Student: The target is a DUF433 domain-containing protein from Thermodesulfobacteriota.

Target sequence: MSNPGIAGGRPVIEGTRITVNCIAGYYQLGMSIDEILDSLHHLTPSQVHSALAYYFDHQDEINLDLEEIANIEYWKNQVQSHPEQ

Starting antibody Fv, numbered sequentially along each chain: VH: EVQLVESGGGLVQPGGSLRLSCAASGYTFSSHELHWVRQAPGKGLEWVGMIFPGTGDTRFNPNFKDRFTISADTSKNTAYLQMNSLRAEDTAVYYCATIVGDSLGLDYWGQGTLVTVSS VL: DIQMTQSPSSLSASVGDRVTITCKSSQSIYLIFLFLNFLAWYQQKPGKAPKLLIYWADDLESGVPSRFSGSGSGTDFTLTISSLQPEDFATYYCQQYYSLPETFGQGTKVEIK

Here is the predicted structure of the unmutated complex.
């Protein structure tokens, strides 16, 4: 059975650098377990289910982290989209 | 020490079949994905497919899905590549490789086994 | 399928030269949720299996000399050898492991001048 570990202060799937936050992000986008497995072909169903179980137990912490990711991507898109001023 | 040793290569006629073996040691075989990668003489690397030995789940390059199968025997720490309906363009060195670290890059490779498909 | 295109196909260089090899993917291999590019670089010498050099685009595999480095993001990636050594004459491959099927670049052969 795969259990999330911790690397760099973020929970990861044991033996990988794939974070619980990554799995939670896909889930929040409305992806099914099967769709997540197709997108992350290095993971097993057990690993995805364990990550989601961890997410539901720690939602406030992980939701805050996911909001920070969205803000970072927003700024990257603004830089790429703005003409020179 | 992680080691992968391929075997079973050789000369085979077009339309024939061949089974390659990849004997693994020095890590927990059932816990790490195992890949097959081939290289035609003088050419680059081509990904064939992979298996999770603990579950038996496989993924294939679509070019090989109907002719090749991948399996594993965890009691023998060995993965297999079954190649059917072989063609001249299947002539290559076949490598097995695994991911033991956390990189998802192929960090350990076998020495390769040569398959020659010729009349 | 994500195609990986390397440039140049071959190059000649002398010991001590700075060598740069590029790799371009046909679509982005950057995953925002991880802040990681799913790209590896391999070295292969004649008659030998490939050897992992770089993973996640810019992380150096253990035991690989620090003269090797990787950079880039999204679709454009570079392998740099800061000061070429005699043992670095080999063929180099990039690889994406972002989506199935996993794919390699066609290779770049680095030869002695």
């Amino acid at each position: 059975m795969s259990n999330p570990g911790i690397a760099g202060g973020r929970p990861v799937i044991e033996g990988t650098r794939i974070t619980v936050n990554c799995i939670a992000g896909y889930y929040q986008l409305g992806m099914s377990i099967d769709e997540i497995l197709d997108s992350l072909h290095h993971l097993t169903p057990s690993q995805v289910h364990s990550a989601l179980a961890y997410y539901f137990d720690h939602q406030d912490e992980i939701n805050l982290d996911l909001e920070e990711i969205a803000n970072i991507e927003y700024w990257k898109n603004q830089v790429q989209s703005h003409p020179e001023q | 020490e992680v080691q992968l040793v391929e075997s079973g290569g050789g000369l085979v006629q077009p339309g024939g079949s061949l089974r390659l073996s990849c004997a693994a040691s020095g890590y927990t075989f059932s816990s790490h994905e195992l890949h097959w990668v081939r290289q035609a003489p003088g050419k680059g690397l081509e990904w064939v497919g992979m298996i999770f030995p603990g579950t038996g789940d496989t993924r294939f390059n679509p070019n090989f899905k109907d002719r090749f199968t991948i399996s594993a025997d965890t009691s023998k720490n060995t993965a297999y590549l079954q190649m059917n309906s072989l063609r001249a363009e299947d002539t290559a060195v076949y490598y097995c490789a695994t991911i033991v670290g956390d990189s998802l890059g192929l960090d350990y490779w076998g020495q390769g086994t040569l398959v020659t498909v010729s009349s | 399928d994500i195609q990986m295109t390397q440039s140049p196909s071959s190059l000649s260089a002398s010991v001590g030269d700075r060598v740069t090899i590029t790799c371009k993917s046909s679509q982005s291999i950057y995953l925002i949720f991880l802040f990681l590019n799913f790209l590896a670089w391999y070295q292969q010498k004649p008659g030998k299996a490939p050897k992992l050099l770089i993973y996640w685009a810019d992380d150096l595999e253990s035991g690989v000399p620090s003269r090797f480095s990787g950079s880039g993001s999204g679709t454009d990636f570079t392998l740099t050898i800061s000061s070429l050594q005699p043992e670095d004459f080999a063929t180099y491959y990039c690889q994406q492991y972002y989506s199935l099927p996993e794919t390699f670049g066609q290779g770049t052969k680095v030869e002695i001048k």

Tutor: All structures and effects on binding here are computed predictions, not laboratory measurements.

Student: What does VH F52Y + VL F35W do to the starting design?

Tutor: Predicted binding is weaker. VH F52 in CDR-H2 originally rests against target H42, L43 and T44, and VL F35 in CDR-L1 against target I69 and I72. Both replacements are larger and more polar, but the variant has no reliable pose to show whether either fits poorly.

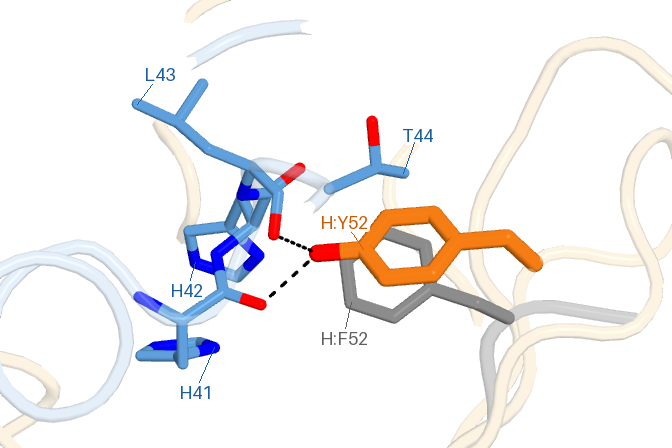
VH F52Y is shown with the old side chain in gray, the new one in orange and target H41, H42, L43 and T44 in blue. Dashes in these pictures mark polar contacts in a single prediction; a bond that most other predictions lack is treated as absent in the text.

Student: What about VL D59E + VL E102V?

Tutor: The pair is expected to hurt. VL D59 forms a salt bridge with target R17, and VL E102 hydrogen-bonds to target H41. Glutamate keeps the charge at VL 59, whereas valine cannot keep the hydrogen bond at VL 102. That loss is a plausible cause, though the new contacts are uncertain.

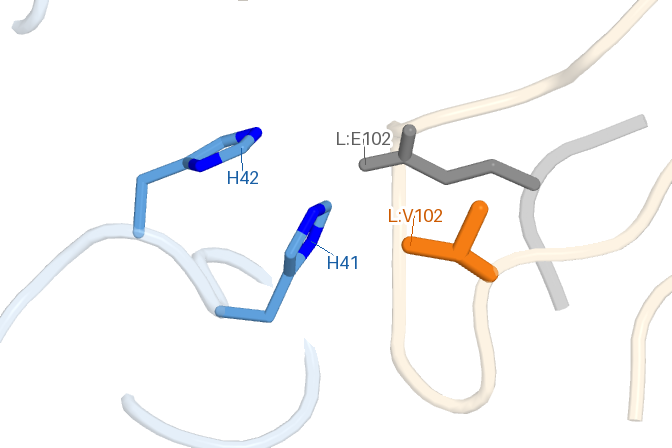
VL E102V is shown beside target H41 and H42.

Student: How does VH F52T + VL Y97N fare?

Tutor: It is predicted to impair binding. Threonine removes the ring lying against target H42, L43 and T44. VL Y97 bonds to target H42 through its backbone, which asparagine could do in principle, but the variant cannot be placed well enough to tell.

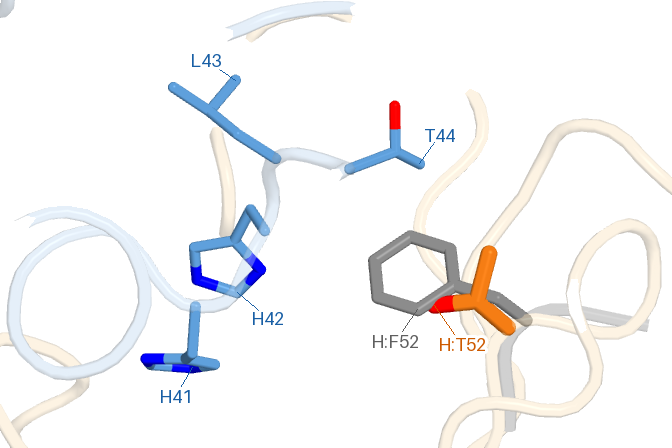
VH F52T appears with target H41, H42, L43 and T44.

Student: And VH F52Y + VH I99L?

Tutor: Predicted binding is weaker, so the starting design stays. VH I99 only grazes target H42, and no dependable pose emerges for the variant. Both designs containing VH F52Y lose ground, hinting that a hydroxyl is unwelcome in that patch, but neither isolates the substitution.

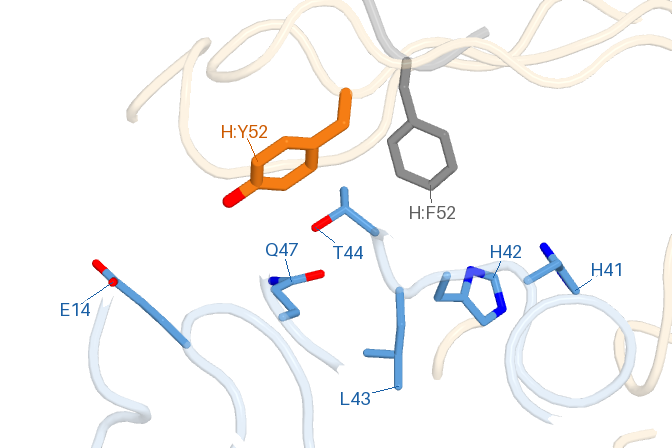
VH F52Y is shown among target residues including H42, L43, T44 and Q47.

Student: What happens with VH T55I + VH D102G?

Tutor: This design is predicted to improve binding. VH T55 has no consistent contact, whereas the more hydrophobic isoleucine packs against target T44. In CDR-H3, VH D102 lies against target T16 and R17, while glycine only brushes R17. Elsewhere, VL Y30 gains a hydrogen bond to target E73. The added packing may contribute, but the credit cannot be divided. Both substitutions carry forward in the best design so far.

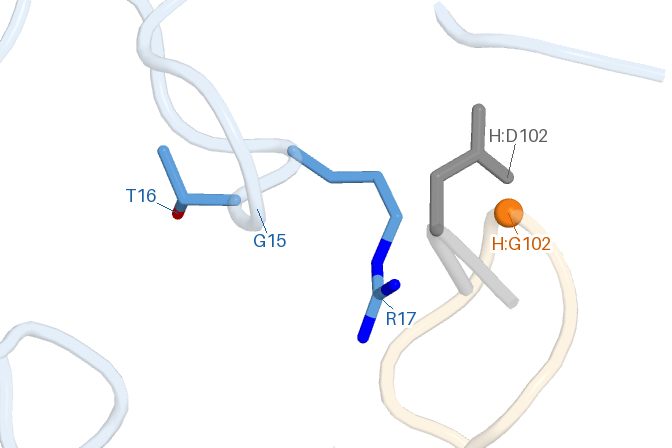
VH D102G is shown near target G15, T16 and R17.

Student: On that background, what does VH R59F + VL E102L do?

Tutor: Predicted binding is much weaker. VH R59 makes only glancing contact with target H41 and L43, but VL E102 now hydrogen-bonds to both target H41 and H42. Leucine cannot supply those bonds, which may explain the drop, although the variant's placement is unresolved.

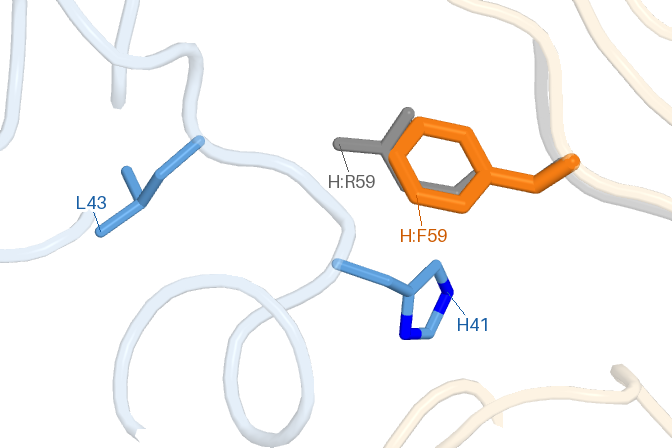
VH R59F is overlaid on the earlier design's pose beside target H41 and L43.

Student: What is the prediction for VH L104P + VL D59V?

Tutor: It is expected to hurt badly. VH L104 packs against target H42, while VL D59 has no stable contact at this stage. Proline could remove that packing and constrain CDR-H3, but there is no trustworthy pose to confirm it.

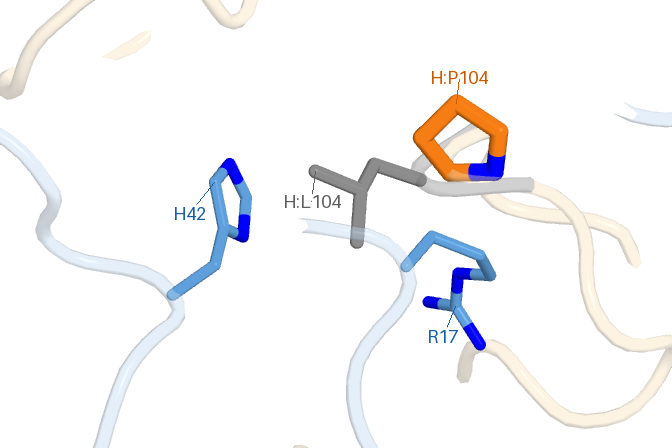
VH L104P is superimposed on the earlier pose with target R17 and H42.

Student: How about VL L34F + VL L36I?

Tutor: That is predicted to be deleterious. VL L34 sits against target I18, T19 and C22, and phenylalanine keeps the latter two but loses I18. VL 36 makes no lasting contact before or after. The hydrogen bond from VL Y30 to target K76 also disappears, so the rigid ring may fit less snugly and shift CDR-L1.

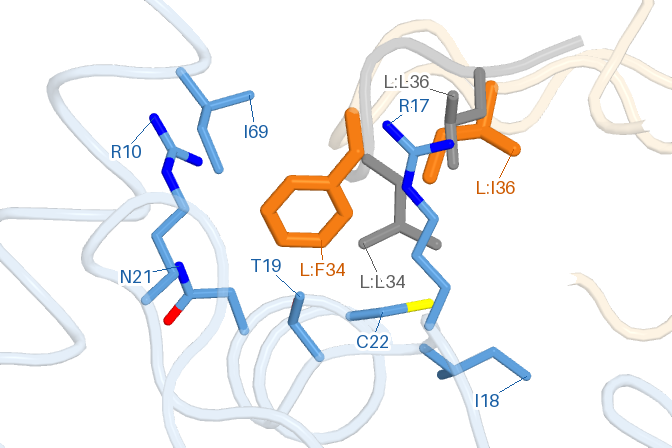
VL L34F + VL L36I is shown with target residues including R17, I18, T19 and C22.

Student: What comes of VH F52A + VH G102F?

Tutor: Predicted binding is far weaker. Alanine strips away the ring covering target H42 and T44, while phenylalanine adds bulk where glycine just reaches target R17. Either could be costly, and the complex is too uncertain to distinguish them.

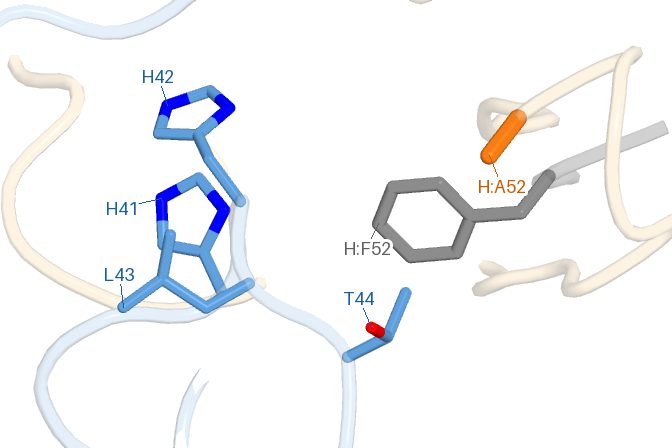
VH F52A is drawn beside target H41, H42, L43 and T44.

Student: And VL F33V + VL S99T?

Tutor: This pair is predicted to impair binding. VL F33 spreads across target C22, G25, Y26, L29 and L66, whereas VL S99 scarcely meets target H41. Valine is probably too small for that largely hydrophobic helical surface, though its own contacts cannot be assigned.

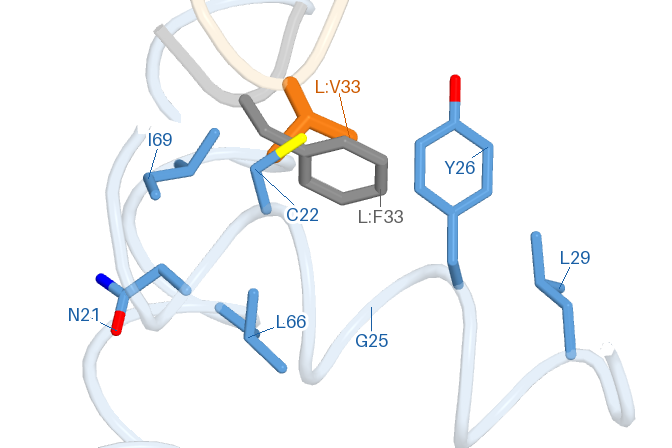
VL F33V appears with target residues including C22, G25, Y26, L29 and L66.

Student: What does VL L36R + VL L100F give?

Tutor: It is predicted to be strongly deleterious. VL L36 has no persistent contact in the best design so far, and VL L100 leans on target H41. A ring might crowd that histidine, or the new arginine might repel target R17, but without a settled pose both are guesses.

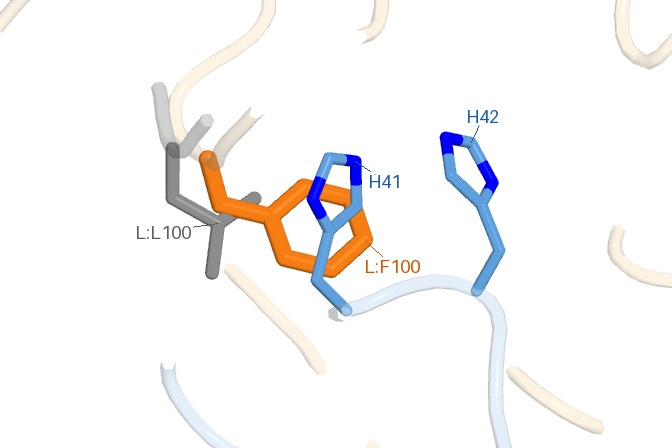
VL L100F is laid onto the earlier pose near target H41 and H42.

Student: How does VL L100W + VL E102I compare?

Tutor: Predicted binding is much weaker. Both original CDR-L3 residues touch target H41, and the glutamate hydrogen-bonds to target H41 and H42. The variant has no clear placement, but extra bulk and the loss of a polar partner could each disturb the fit around the histidines.

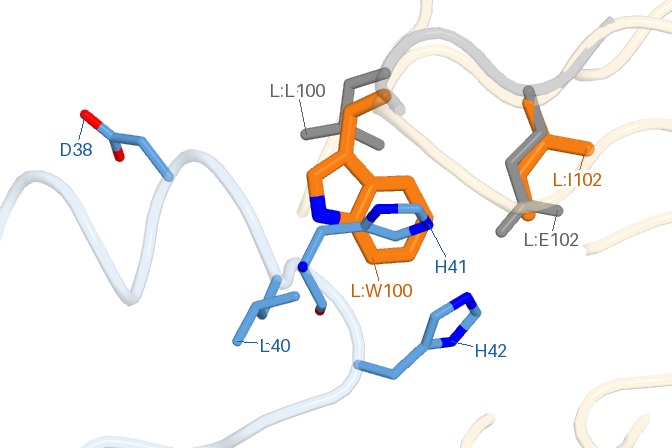
VL L100W + VL E102I is overlaid on the earlier pose with target D38, L40, H41 and H42.

Student: What about VH F52E + VH R59N?

Tutor: The design is expected to hurt binding greatly. A carboxylate replaces the ring against target H42 and T44, and asparagine shortens a side chain that skims target H41 and L43. The new arrangement is uncertain, but the result fits a preference for phenylalanine at VH 52.

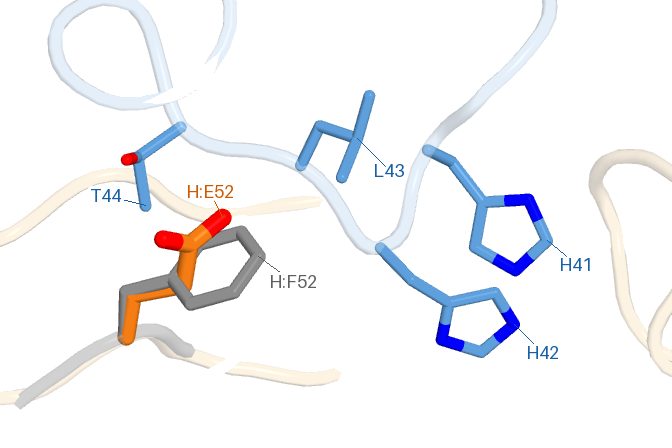
VH F52E is superimposed on the earlier pose beside target H41, H42, L43 and T44.

Student: What happens with VL L31D + VL S99R?

Tutor: Predicted binding is stronger. VL L31 simply packs against target Y26, whereas aspartate hydrogen-bonds to it. VL S99 hardly reaches target H41, but the longer arginine lies against target S39 and hydrogen-bonds to its backbone and to target Y26. VL Y98 also gains a bond to that tyrosine, and VL Y97 packs against target H42, although VL F35 loses contact with target I72. This edge of the site appears to reward polar partners. Both substitutions join the best design so far.

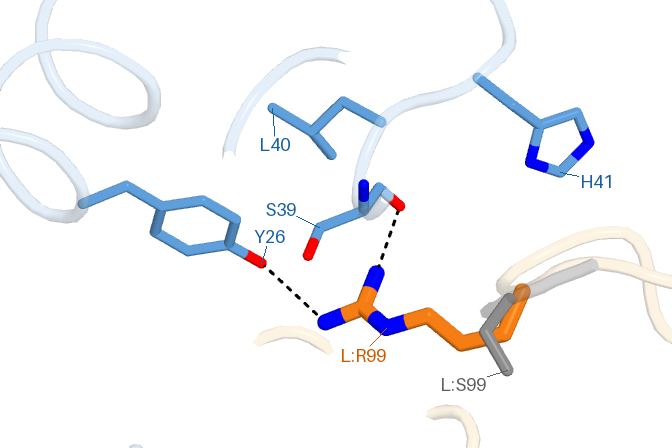
VL S99R is shown with target Y26, S39, L40 and H41.

Student: From there, what does VL D31G + VL F33Q do?

Tutor: It is predicted to impair binding severely. Glycine removes the side chain bonded to target Y26, and glutamine puts a polar amide where a ring covers target C22, G25, Y26, L29 and L66. No convincing pose results, and either loss could be responsible.

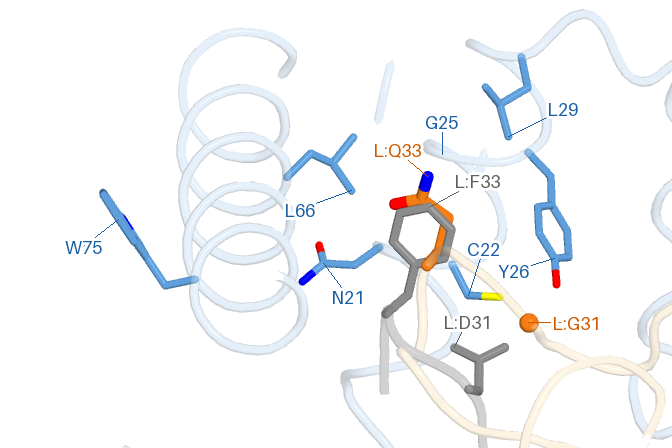
VL D31G + VL F33Q appears among target residues including C22, G25, Y26, L29 and L66.

Student: And VL Y30R + VL F35M?

Tutor: The pair is predicted to be beneficial. VL Y30 has no regular contact by now, while arginine forms a salt bridge with target E73, despite lying near the like charge of target K76. Methionine trades the packing of VL F35 on target I69 for light contact with I72 and E73. Elsewhere, VL F38 gains packing on target I18 and L40, VL R99 adds a hydrogen bond to target S39, and VL W56 loses target R17. The salt bridge and neighboring gains plausibly outweigh the losses, and both substitutions are kept.

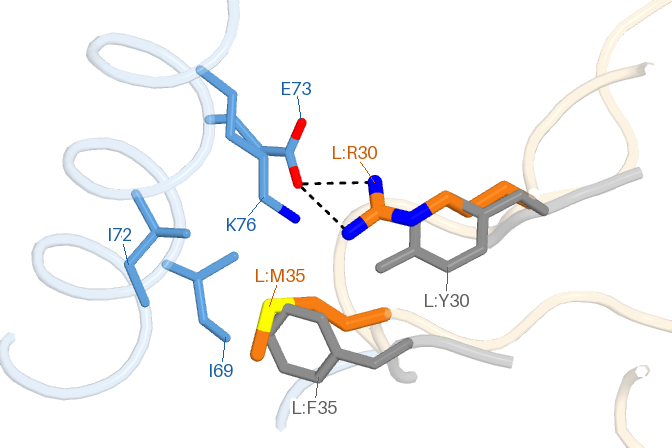
VL Y30R + VL F35M is shown beside target I69, I72, E73 and K76.

Student: How does VH L104G + VL R99Y fare?

Tutor: Predicted binding is far weaker. VH L104 now packs against target I18 and H42, and glycine has no side chain to fill that space. Tyrosine is unlikely to reproduce the arginine's hydrogen bonds to target S39, though the variant's contacts remain undetermined.

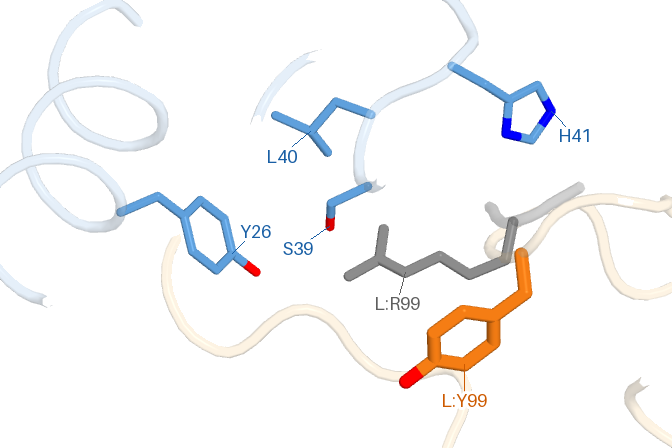
VL R99Y is drawn with target Y26, S39, L40 and H41.

Student: What about VH L104Y + VL E102M?

Tutor: It is expected to hurt substantially. Tyrosine may be too large for the leucine's place against target I18 and H42, and methionine lacks the carboxylate that bonds to target H41. With no reliable pose, both explanations are inferences.

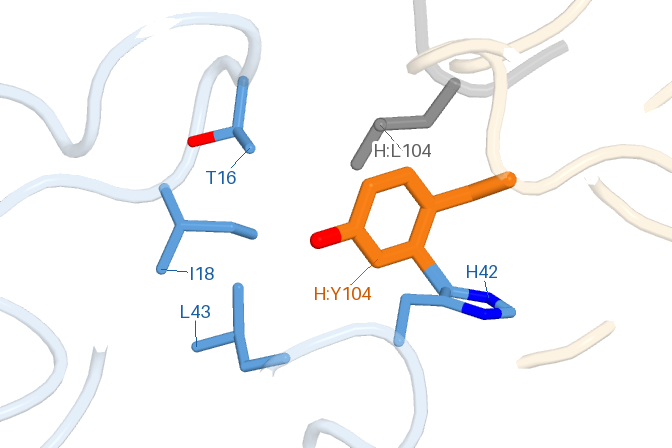
VH L104Y is shown near target T16, I18, H42 and L43.

Student: Which design is best overall?

Tutor: It is the one carrying VH T55I + VH D102G + VL Y30R + VL L31D + VL F35M + VL S99R. Its predicted binding is much stronger than the starting design's, and its interface is modelled with moderate confidence.

Final sequence: VH: EVQLVESGGGLVQPGGSLRLSCAASGYTFSSHELHWVRQAPGKGLEWVGMIFPGIGDTRFNPNFKDRFTISADTSKNTAYLQMNSLRAEDTAVYYCATIVGGSLGLDYWGQGTLVTVSS VL: DIQMTQSPSSLSASVGDRVTITCKSSQSIRDIFLMLNFLAWYQQKPGKAPKLLIYWADDLESGVPSRFSGSGSGTDFTLTISSLQPEDFATYYCQQYYRLPETFGQGTKVEIK

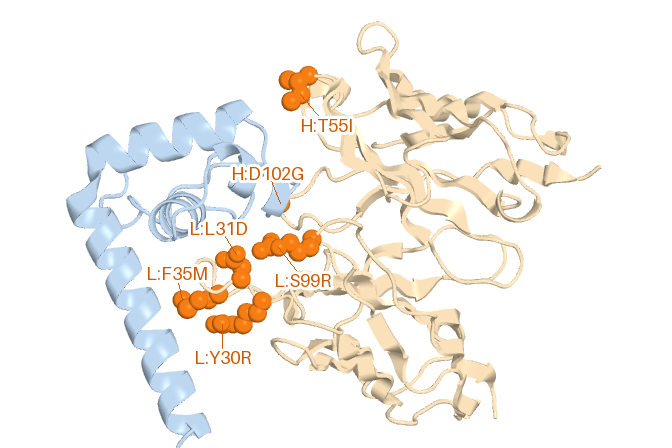
The whole final complex is shown with the target in pale blue, the binder in pale orange and the side chains that differ from the start as orange spheres.

Student: What does this target want from a binder?

Tutor: The predictions favor surrounding target H41 and H42 with both hydrogen bonds and nonpolar packing. VH E33, VL E102 and the backbone of VL Y97 provide the bonds, while VH F52, VH L104 and VL L100 provide packing, which VH I55 extends at target T44. A second patch, around target I18, C22 and L29, suits hydrophobic CDR-L1 residues: rings at VL 33 and 38, and leucine at VL 34.

Around these patches, the predictions favor matched polar groups: VL D31 and Y98 for target Y26, VL R99 for target S39, VL R30 for target E73 and VL D59 for target R17.

They argue against hydrophobic replacements for VL E102, smaller or polar residues at VL 33, aromatic bulk at VL 34 or 100, and replacing VH F52 or VH L104. Because every substitution comes paired with another, these preferences are inferences, best supported where several designs agree, as at VH 52, VH 104 and VL 102.